User: An arginine on one of the target's helices meets both chains of this antibody Fv. The target is a DUF4156 domain-containing protein from unclassified Betaproteobacteria.

Target: MYKVIPAVCLLLLSACAEPARTADSVRITFRSPGEFCEGTGRSIAIERYNMKSKGGALKEALERNNGVPVIDAITRAVYGSESKSETQAAAVGTKACLNYFRGR

Starting Fv: VH: EVQLQQSGPELVKPGASVKISCKASGYYLIFFLMNWVKQSHGKNLEWIGLIFLFNGRKRYNQKFKGKATLTVDKSSRTAYMELLSLTSEDSAVYYCARDTLFNYYLQVWGAGTTVTVSS VL: DIQMTQTTSSLSASLGDRVTISCRASQDVRSYLHWYQQKPDGTVNLLIFYSDKLHSGVPSRFSGSGSGTDYSLTISNLEQEDIATYFCQQDKTGTLTFGGGTKLEIK

Folding the sequences together gives this model.
């Protein structure tokens, strides 16, 4: 499965693709999937929940992700959930994000 | 503080090409999209397209396919737009602007690059 | 494509006035509607996102409203620094289109 093993390393580029080695990129390297998922991933989950709440279709939300698989995973989880608040959606999305990186 | 630094003004001949740049500085988001917007003198803002700086994936406004080419150099955090086969209708100010977390509202804008196509 | 119309291209008002700038979409944009301020020097700033949400650092005298096809930007207690051109923008379909802009002048 390309997307999990080699793509995760390349998609997190910060550890594998040199970003951790340049002065400008070292501080921008995520230390773990947890750091990414609890920050950026969580924020995306909230935004996709708000899109769903405004009547946005899943297809429209996926188009906004520009083919980034972990963002698709977050989006599908939020749209498939019964979340009734930003907090609930954030938890759902963060869990989906962590599962993505655990070799799903 | 995020800033977008655009290359300086360009004076070019009809039929030529021009390549302008937009460098992100100040802070790093691995999942932001660089958008390009045209503002013609006395005309509306027109979205040209976007490029994902992380992996170079692109989306174009259909109107600008064949006119504009978007590229990125990840090591320098610089996005480029090349305009091909220039005519006087391409004379405009071109902005780069980035979204916030894939939501397509443009939180940070460059100062603009003026392209003048002399006839 | 969704067309965005700002029928008022230029607006003149006095300091302290309340002004409203309108934006109409050719189809329902479900509040995927944002407002920008372009200063005379060309500087562009985000003011309002998702119809009515104030961007961080924007003065509270700015507000947005509307739904469906009809949206408005309101500036209460107009100040000299508000001289600018104001643009609306939709992103409902993942392609961005802008209104024609409304130039605000202080008389």
């Amino acid at each position: 499965m390309y997307k999990v093993i080699p793509a995760v390393c390349l998609l997190l580029l910060s550890a594998c693709a040199e970003p951790a080695r340049t002065a400008d990129s070292v501080r921008i390297t995520f230390r773990s999937p947890g750091e990414f998922c609890e920050g950026t991933g969580r924020s995306i989950a909230i935004e996709r929940y708000n899109m769903k709440s405004k009547g946005g279709a899943l297809k429209e939300a996926l188009e906004r992700n520009n083919g980034v698989p972990v963002i698709d995973a977050i989006t599908r989880a939020v749209y498939g959930s019964e979340s009734k608040s930003e907090t609930q959606a954030a938890a759902v999305g963060t869990k989906a994000c962590l599962n993505y990186f655990r070799g799903r | 503080e995020v800033q977008l630094q655009q290359s300086g003004p360009e004076l070019v001949k009809p039929g030529a090409s021009v390549k302008i740049s937009c460098k992100a500085s100040g802070y790093y988001l691995i999942f932001f999209l660089m958008n390009w917007v045209k503002q013609s003198h006395g005309k509306n803002l027109e979205w040209i397209g976007l490029i994902f700086l992380f992996n170079g994936r692109k989306r174009y406004n259909q109107k600008f396919k064949g006119k504009a080419t978007l590229t990125v150099d990840k090591s320098s955090r610089t996005a480029y737009m090349e305009l091909l086969s220039l005519t006087s209708e391409d004379s405009a100010v071109y902005y780069c602007a980035r979204d916030t977390l894939f939501n397509y509202y443009l939180q940070v804008w460059g100062a603009g690059t003026t392209v003048t196509v002399s006839s | 494509d969704i067309q965005m119309t700002q029928t008022t291209s230029s607006l003149s008002a006095s300091l302290g006035d309340r002004v409203t700038i309108s934006c109409r979409a050719s189809q329902d944009v479900r509040s995927y509607l944002h407002w920008y301020q372009q200063k005379p020097d060309g500087t562009v700033n985000l003011l309002i996102f998702y119809s009515d949400k104030l961007h961080s650092g924007v003065p509270s005298r700015f507000s947005g409203s509307g739904s469906g096809t009809d949206y408005s930007l309101t500036i209460s207690n107009l100040e000299q620094e508000d001289i600018a051109t104001y643009f609306c923008q939709q992103d409902k379909t993942g392609t961005l289109t802008f209104g024609g802009g409304t130039k605000l002048e202080i008389k």

How should I read the results?

Advisor: All structures and binding effects here come from computation, not measurement. Numbering is sequential along each chain. HC and LC mark the antibody's heavy and light chains; unmarked residues are the target's.

User: The first design changes HC Arg59 to Tyr, HC Phe102 to Leu and LC Thr93 to Arg. HC Phe102, in CDR-H3, rests against Ile44 and Ile71; HC Arg59 grazes Glu63 and Asn66; LC Thr93 has no stable partner. What happens?

Advisor: Predicted binding is reduced, and the complex cannot be modelled reliably. Leucine may cover the isoleucines less well, but any of the edits could be responsible.

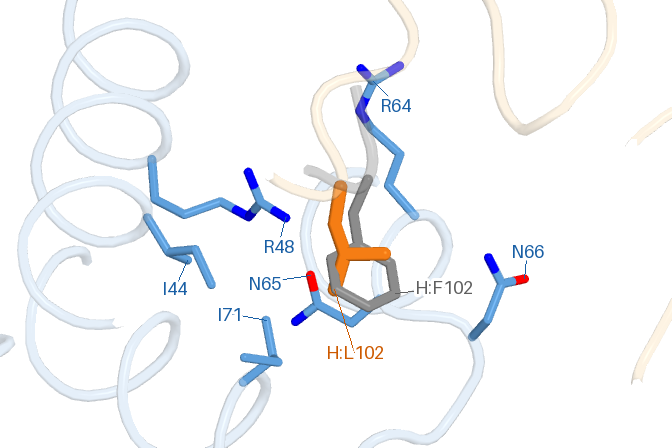
HC Phe102 to Leu, with the old side chain gray, the new one orange and target residues, including Ile44 and Ile71, blue. Dashes in these pictures mark polar contacts in a single prediction; the text goes by what most predictions agree on, which may be fewer bonds.

User: What about HC Tyr28 to Leu, HC Leu50 to Ser and HC Phe54 to Thr? HC Tyr28 brushes Ile28, HC Leu50 holds nothing, and HC Phe54 lies against Leu13.

Advisor: Predicted binding is essentially unchanged. HC Leu28 skims Ile28 and Thr29, while the other new residues find no partner. The Fv resettles, losing a hydrogen bond to Asn66, and HC Tyr105 replaces LC Tyr50 in bonding to Glu47.

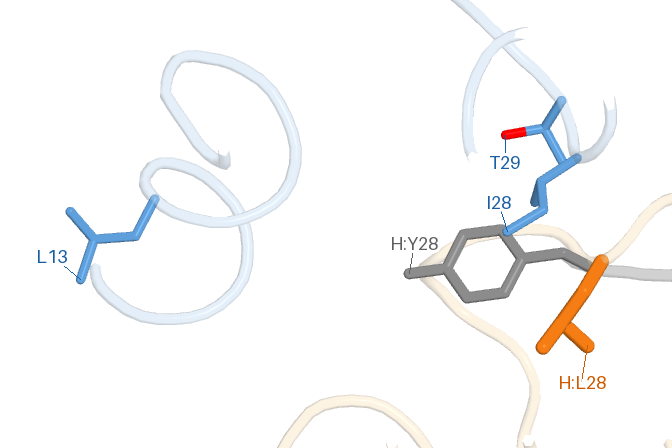
HC Tyr28 to Leu near target Leu13, Ile28 and Thr29.

User: And HC Phe54 to Lys alone, replacing that CDR-H2 ring beside Leu13?

Advisor: It ranks about the same. The lysine makes no lasting contact, and Glu47 swaps tyrosines again. The Leu13 contact appears dispensable.

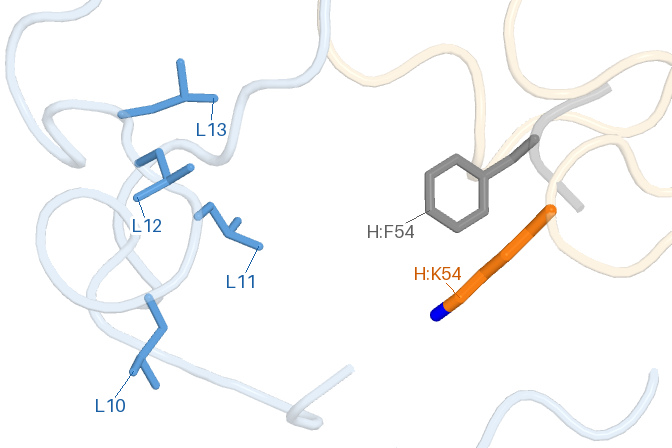
HC Phe54 to Lys near target Leu10 through Leu13.

User: HC Ile30, in CDR-H1, only grazes Ile28. What does HC Ile30 to Trp do?

Advisor: Predicted binding hardly moves. The larger ring reaches Val26, and HC Tyr105 bonds to Glu47, but these additions bring no clear benefit.

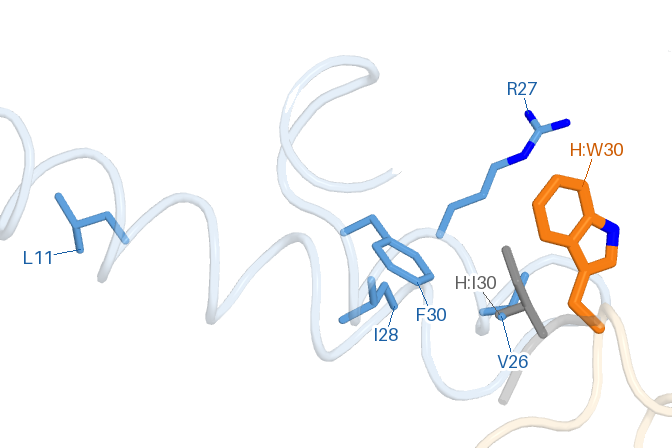
HC Ile30 to Trp near target Val26 and Ile28.

User: Next are HC Tyr28 to His, LC Tyr50 to Lys and LC Gly94 to Asn. HC Tyr28 brushes Ile28, LC Tyr50 in CDR-L2 leans on and hydrogen-bonds to Glu47, and LC Gly94 has no steady partner.

Advisor: This is expected to be a weaker binder, with no dependable placement. Lysine could in principle pair with Glu47, but lacks tyrosine's broad ring. That loss is a plausible cause, though it isn't isolated.

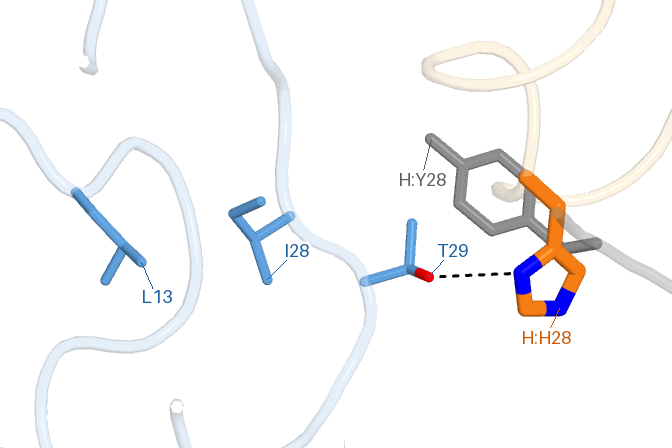
HC Tyr28 to His near target Ile28 and Thr29.

User: How about HC Tyr28 to Leu with HC Phe54 to Arg, at the contacts with Ile28 and Leu13?

Advisor: Predicted binding is much the same. The leucine skims Thr29 and Phe36, the arginine engages nothing, and LC Tyr50 loses its Glu47 bond. Both edited positions seem peripheral.

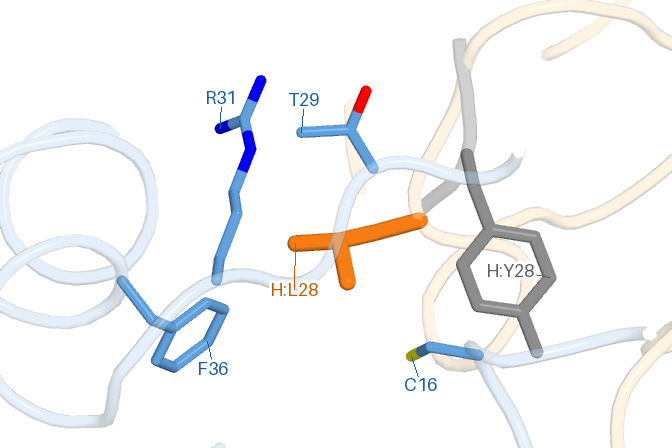
HC Tyr28 to Leu near target Thr29 and Phe36, with the old binder overlaid on the new pose.

User: Consider HC Asn103 to Gln and LC Arg30 to Lys. The asparagine sits against Glu47 and hydrogen-bonds to Arg48; the arginine, in CDR-L1, touches Gly55 and forms a salt bridge with Glu60.

Advisor: The design ranks worse, and its binding mode is uncertain. Both edits preserve chemical character but alter reach, which may matter because hydrogen bonds need precise geometry.

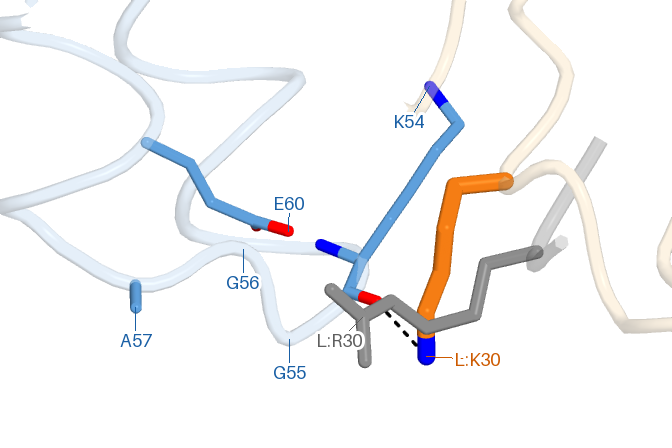
LC Arg30 to Lys near target Gly55 and Glu60.

User: In CDR-L3, take LC Asp91 to Gln, LC Lys92 to Glu and LC Thr93 to Val. LC Asp91 holds Arg64 by a salt bridge and a backbone hydrogen bond, LC Lys92 grazes it, and LC Thr93 is free.

Advisor: Predicted binding stays about level. LC Gln91 still hydrogen-bonds to Arg64, suggesting that a negative charge is optional there. LC Glu92 sits near the like-charged Glu60, LC Val93 stays free, and LC Arg30 leaves Gly55.

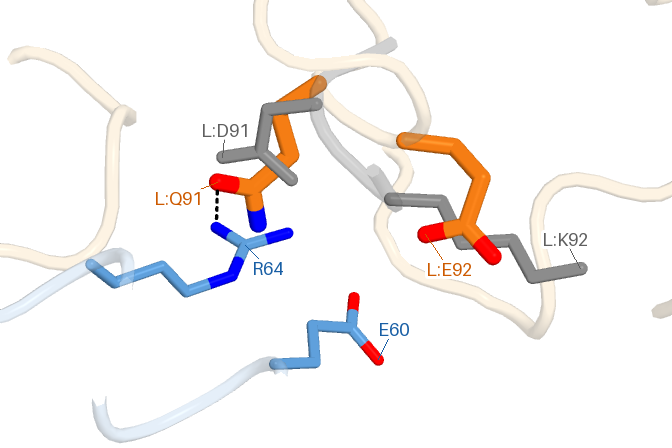
LC Asp91 to Gln and LC Lys92 to Glu near target Glu60 and Arg64.

User: What of HC Tyr28 to Phe, HC Arg57 to Lys and LC Arg30 to Gly? The old residues respectively brush Ile28, bond to Asn66's backbone and pair with Glu60.

Advisor: The ranking is about the same. HC Phe28 and LC Gly30 lose contact, and HC Lys57 merely skims Asn66 and Gly67. New hydrogen bonds, from HC Asn103's backbone to Arg64 and HC Tyr105 to Glu47, may compensate. Since LC Arg30 can go, HC Asn103 to Gln looks the likelier cause of the earlier drop.

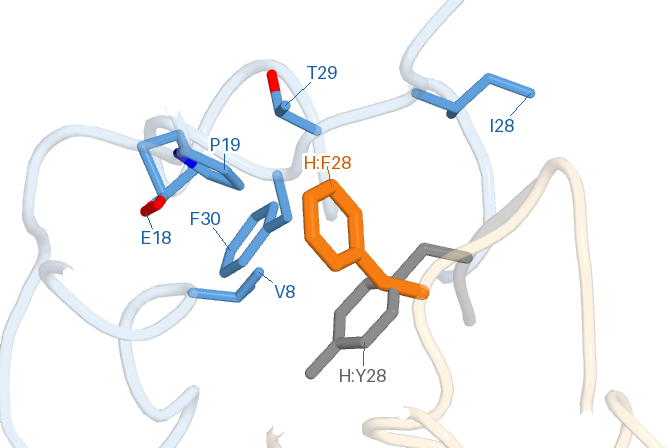
HC Tyr28 to Phe near target Ile28 and Thr29, with the old binder overlaid on the new pose.

User: HC Leu101, in CDR-H3, rests on Thr40. What does HC Leu101 to Phe do?

Advisor: Predicted binding is improved, making this the best design so far. The ring spans Thr40, Ser43 and Ile44, and the residue's backbone hydrogen-bonds to Arg48. Broader coverage of this helix probably explains the gain. The Fv also shifts: LC Tyr32 leaves Met51, LC Tyr50 meets Asn50, and HC Tyr105 takes over the Glu47 bond.

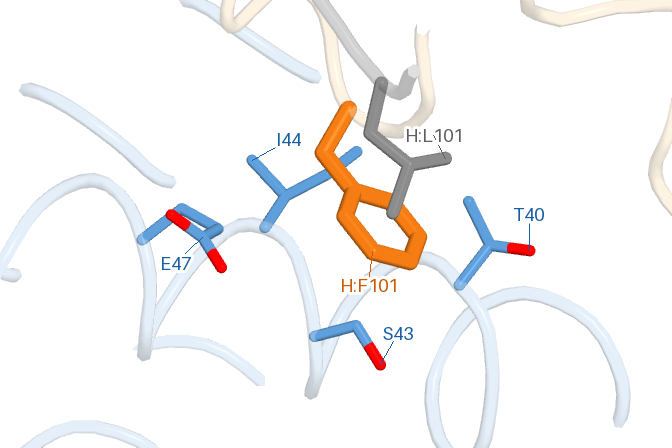
HC Leu101 to Phe beside target Thr40, Ser43, Ile44 and Glu47.

User: With that carried forward, what about HC Phe102 to Glu? The ring currently lies against Ile71.

Advisor: Predicted binding is far weaker, and no trustworthy complex emerges. Burying a carboxylate against a hydrophobic side chain is probably costly. The earlier design with leucine here also ranked worse, consistent with a preference for the ring.

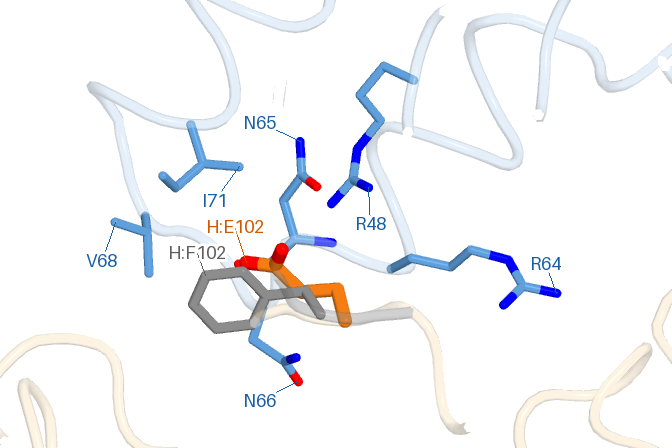
HC Phe102 to Glu near target Val68 and Ile71, with the variant overlaid on the earlier design's pose.

User: And HC Phe54 to Tyr with LC Ser31 to Phe? HC Phe54 now touches Ser25, and LC Ser31, in CDR-L1, touches Lys54.

Advisor: This is expected to be a much stronger binder and becomes the best design so far. LC Phe31 spreads across Met51, Lys54 and Gly56, while HC Tyr54 only grazes Arg21 and Ser25. LC Tyr32 regains Met51 and bonds to Glu60, and HC Phe102 reaches Val68, although HC Asn103 releases Arg48. The contacts point to LC Phe31, but the edits come together.

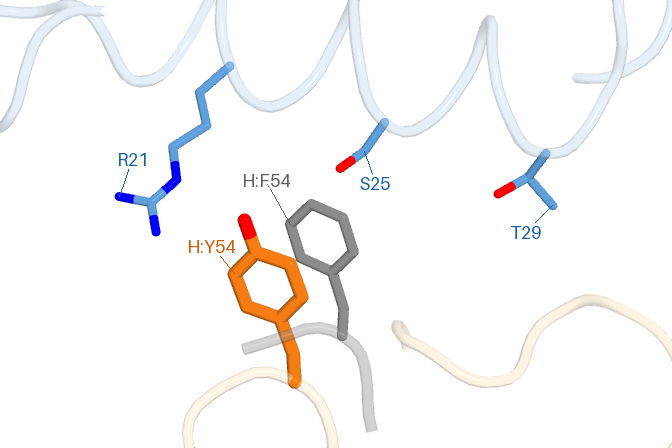
HC Phe54 to Tyr near target Arg21, Ser25 and Thr29.

User: From there, what does LC Phe31 to Gln do at Met51, Lys54 and Gly56?

Advisor: Predicted binding is greatly reduced. Glutamine touches and hydrogen-bonds to Lys54 but leaves Met51 and Gly56. Contacts with Ser43, Asn50 and Glu47 are lost elsewhere, and gains at Ile28, Arg48 and Glu86 don't compensate. This single edit supports a role for the ring, probably in covering methionine and lysine's nonpolar stem.

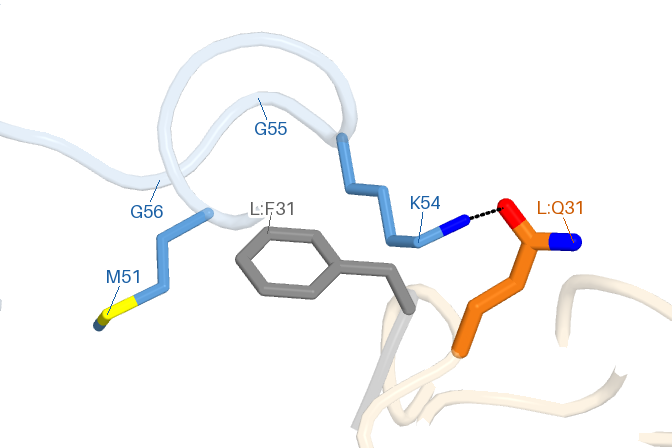
LC Phe31 to Gln beside target Met51, Lys54 and Gly56.

User: Back on the best design so far, take HC Phe31 to Leu, HC Thr100 to Gln and LC Asp91 to Gly. HC Phe31, in CDR-H1, touches Phe36, Val68 and Ile71; HC Thr100 has no regular partner; LC Asp91 pairs with Arg64.

Advisor: Predicted binding is stronger, so this becomes the best design so far. HC Leu31 keeps Phe36, HC Gln100 takes over Thr40 from HC Phe101, and LC Gly91 bonds to Arg64 through its backbone. HC Leu29 reaches Phe30, HC Phe101 meets Glu47, and HC Asn103 bonds to Arg64 as HC Phe102 leaves it and Asn65. Smaller side chains may let the loops settle better, but no single edit can be credited.

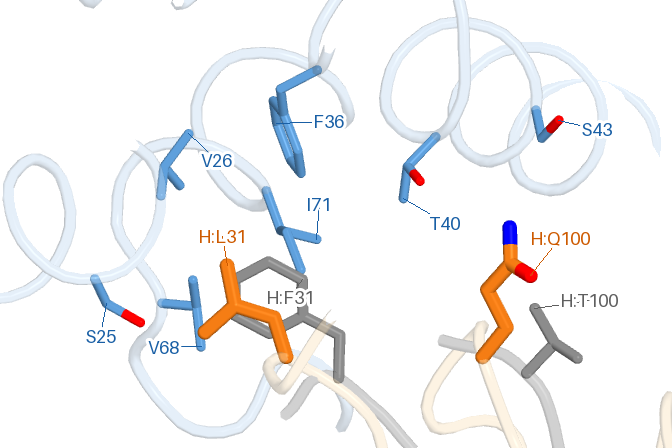
HC Phe31 to Leu and HC Thr100 to Gln near target Phe36, Thr40, Val68 and Ile71.

User: Building on that, what about HC Leu29 to Ile, HC Leu31 to Phe and LC Asp52 to Leu? HC Leu29 touches Phe30 and Phe36, HC Leu31 touches Phe36, and LC Asp52 forms a salt bridge with Lys54.

Advisor: It ranks far worse. HC Ile29 loses Phe30, HC Phe31 adds Val68, and LC Leu52 finds no partner. The light chain also loses contacts with Gly56, Asn50 and Ser53, while gaining a salt bridge to Glu86. Removing the charge opposite Lys54 may loosen that side, though the heavy-chain edits could contribute.

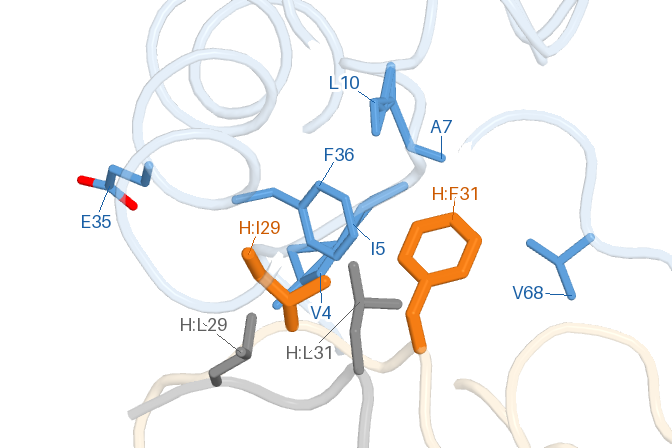
HC Leu31 to Phe and HC Leu29 to Ile near target Phe36 and Val68.

User: Which design is best overall?

Advisor: The one with HC Leu31, HC Tyr54, HC Gln100, HC Phe101, LC Phe31 and LC Gly91. Its interface is confidently modelled, and predicted binding is far stronger than at the start.

Final Fv: VH: EVQLQQSGPELVKPGASVKISCKASGYYLILFLMNWVKQSHGKNLEWIGLIFLYNGRKRYNQKFKGKATLTVDKSSRTAYMELLSLTSEDSAVYYCARDQFFNYYLQVWGAGTTVTVSS VL: DIQMTQTTSSLSASLGDRVTISCRASQDVRFYLHWYQQKPDGTVNLLIFYSDKLHSGVPSRFSGSGSGTDYSLTISNLEQEDIATYFCQQGKTGTLTFGGGTKLEIK

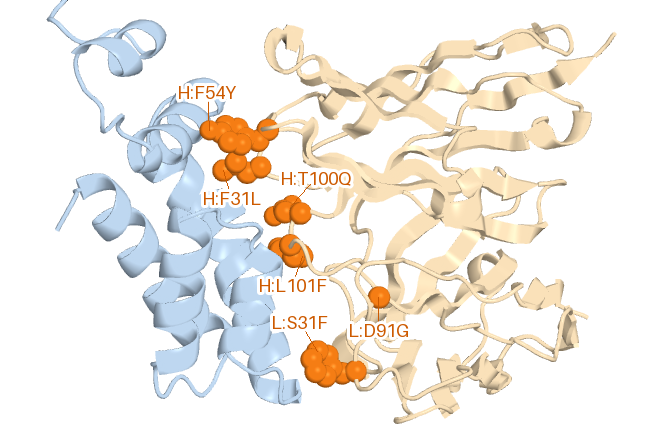
The final complex, with the target pale blue, the binder pale orange and side chains that differ from the start as orange spheres.

User: What does this target want from a binder?

Advisor: Most clearly, the predictions favor aromatic rings: HC Phe101 along Ser43, Ile44 and Glu47, HC Phe102 against Ile71, and LC Phe31 across Met51, Lys54 and Gly56.

With less direct evidence, they favor HC Leu29 and HC Leu31 by Phe36, HC Gln100 at Thr40, and LC Asp52 opposite Lys54. Glu47 takes hydrogen bonds from HC Asn103, HC Tyr105 and LC Tyr50, while Arg64 accepts neutral partners, including backbone groups. HC positions 28 and 54 tolerate varied side chains.

The predictions argue against a negative charge at HC position 102 or glutamine at LC position 31. More tentatively, they discourage lengthening HC Asn103, replacing LC Tyr50's ring or removing LC Asp52's charge.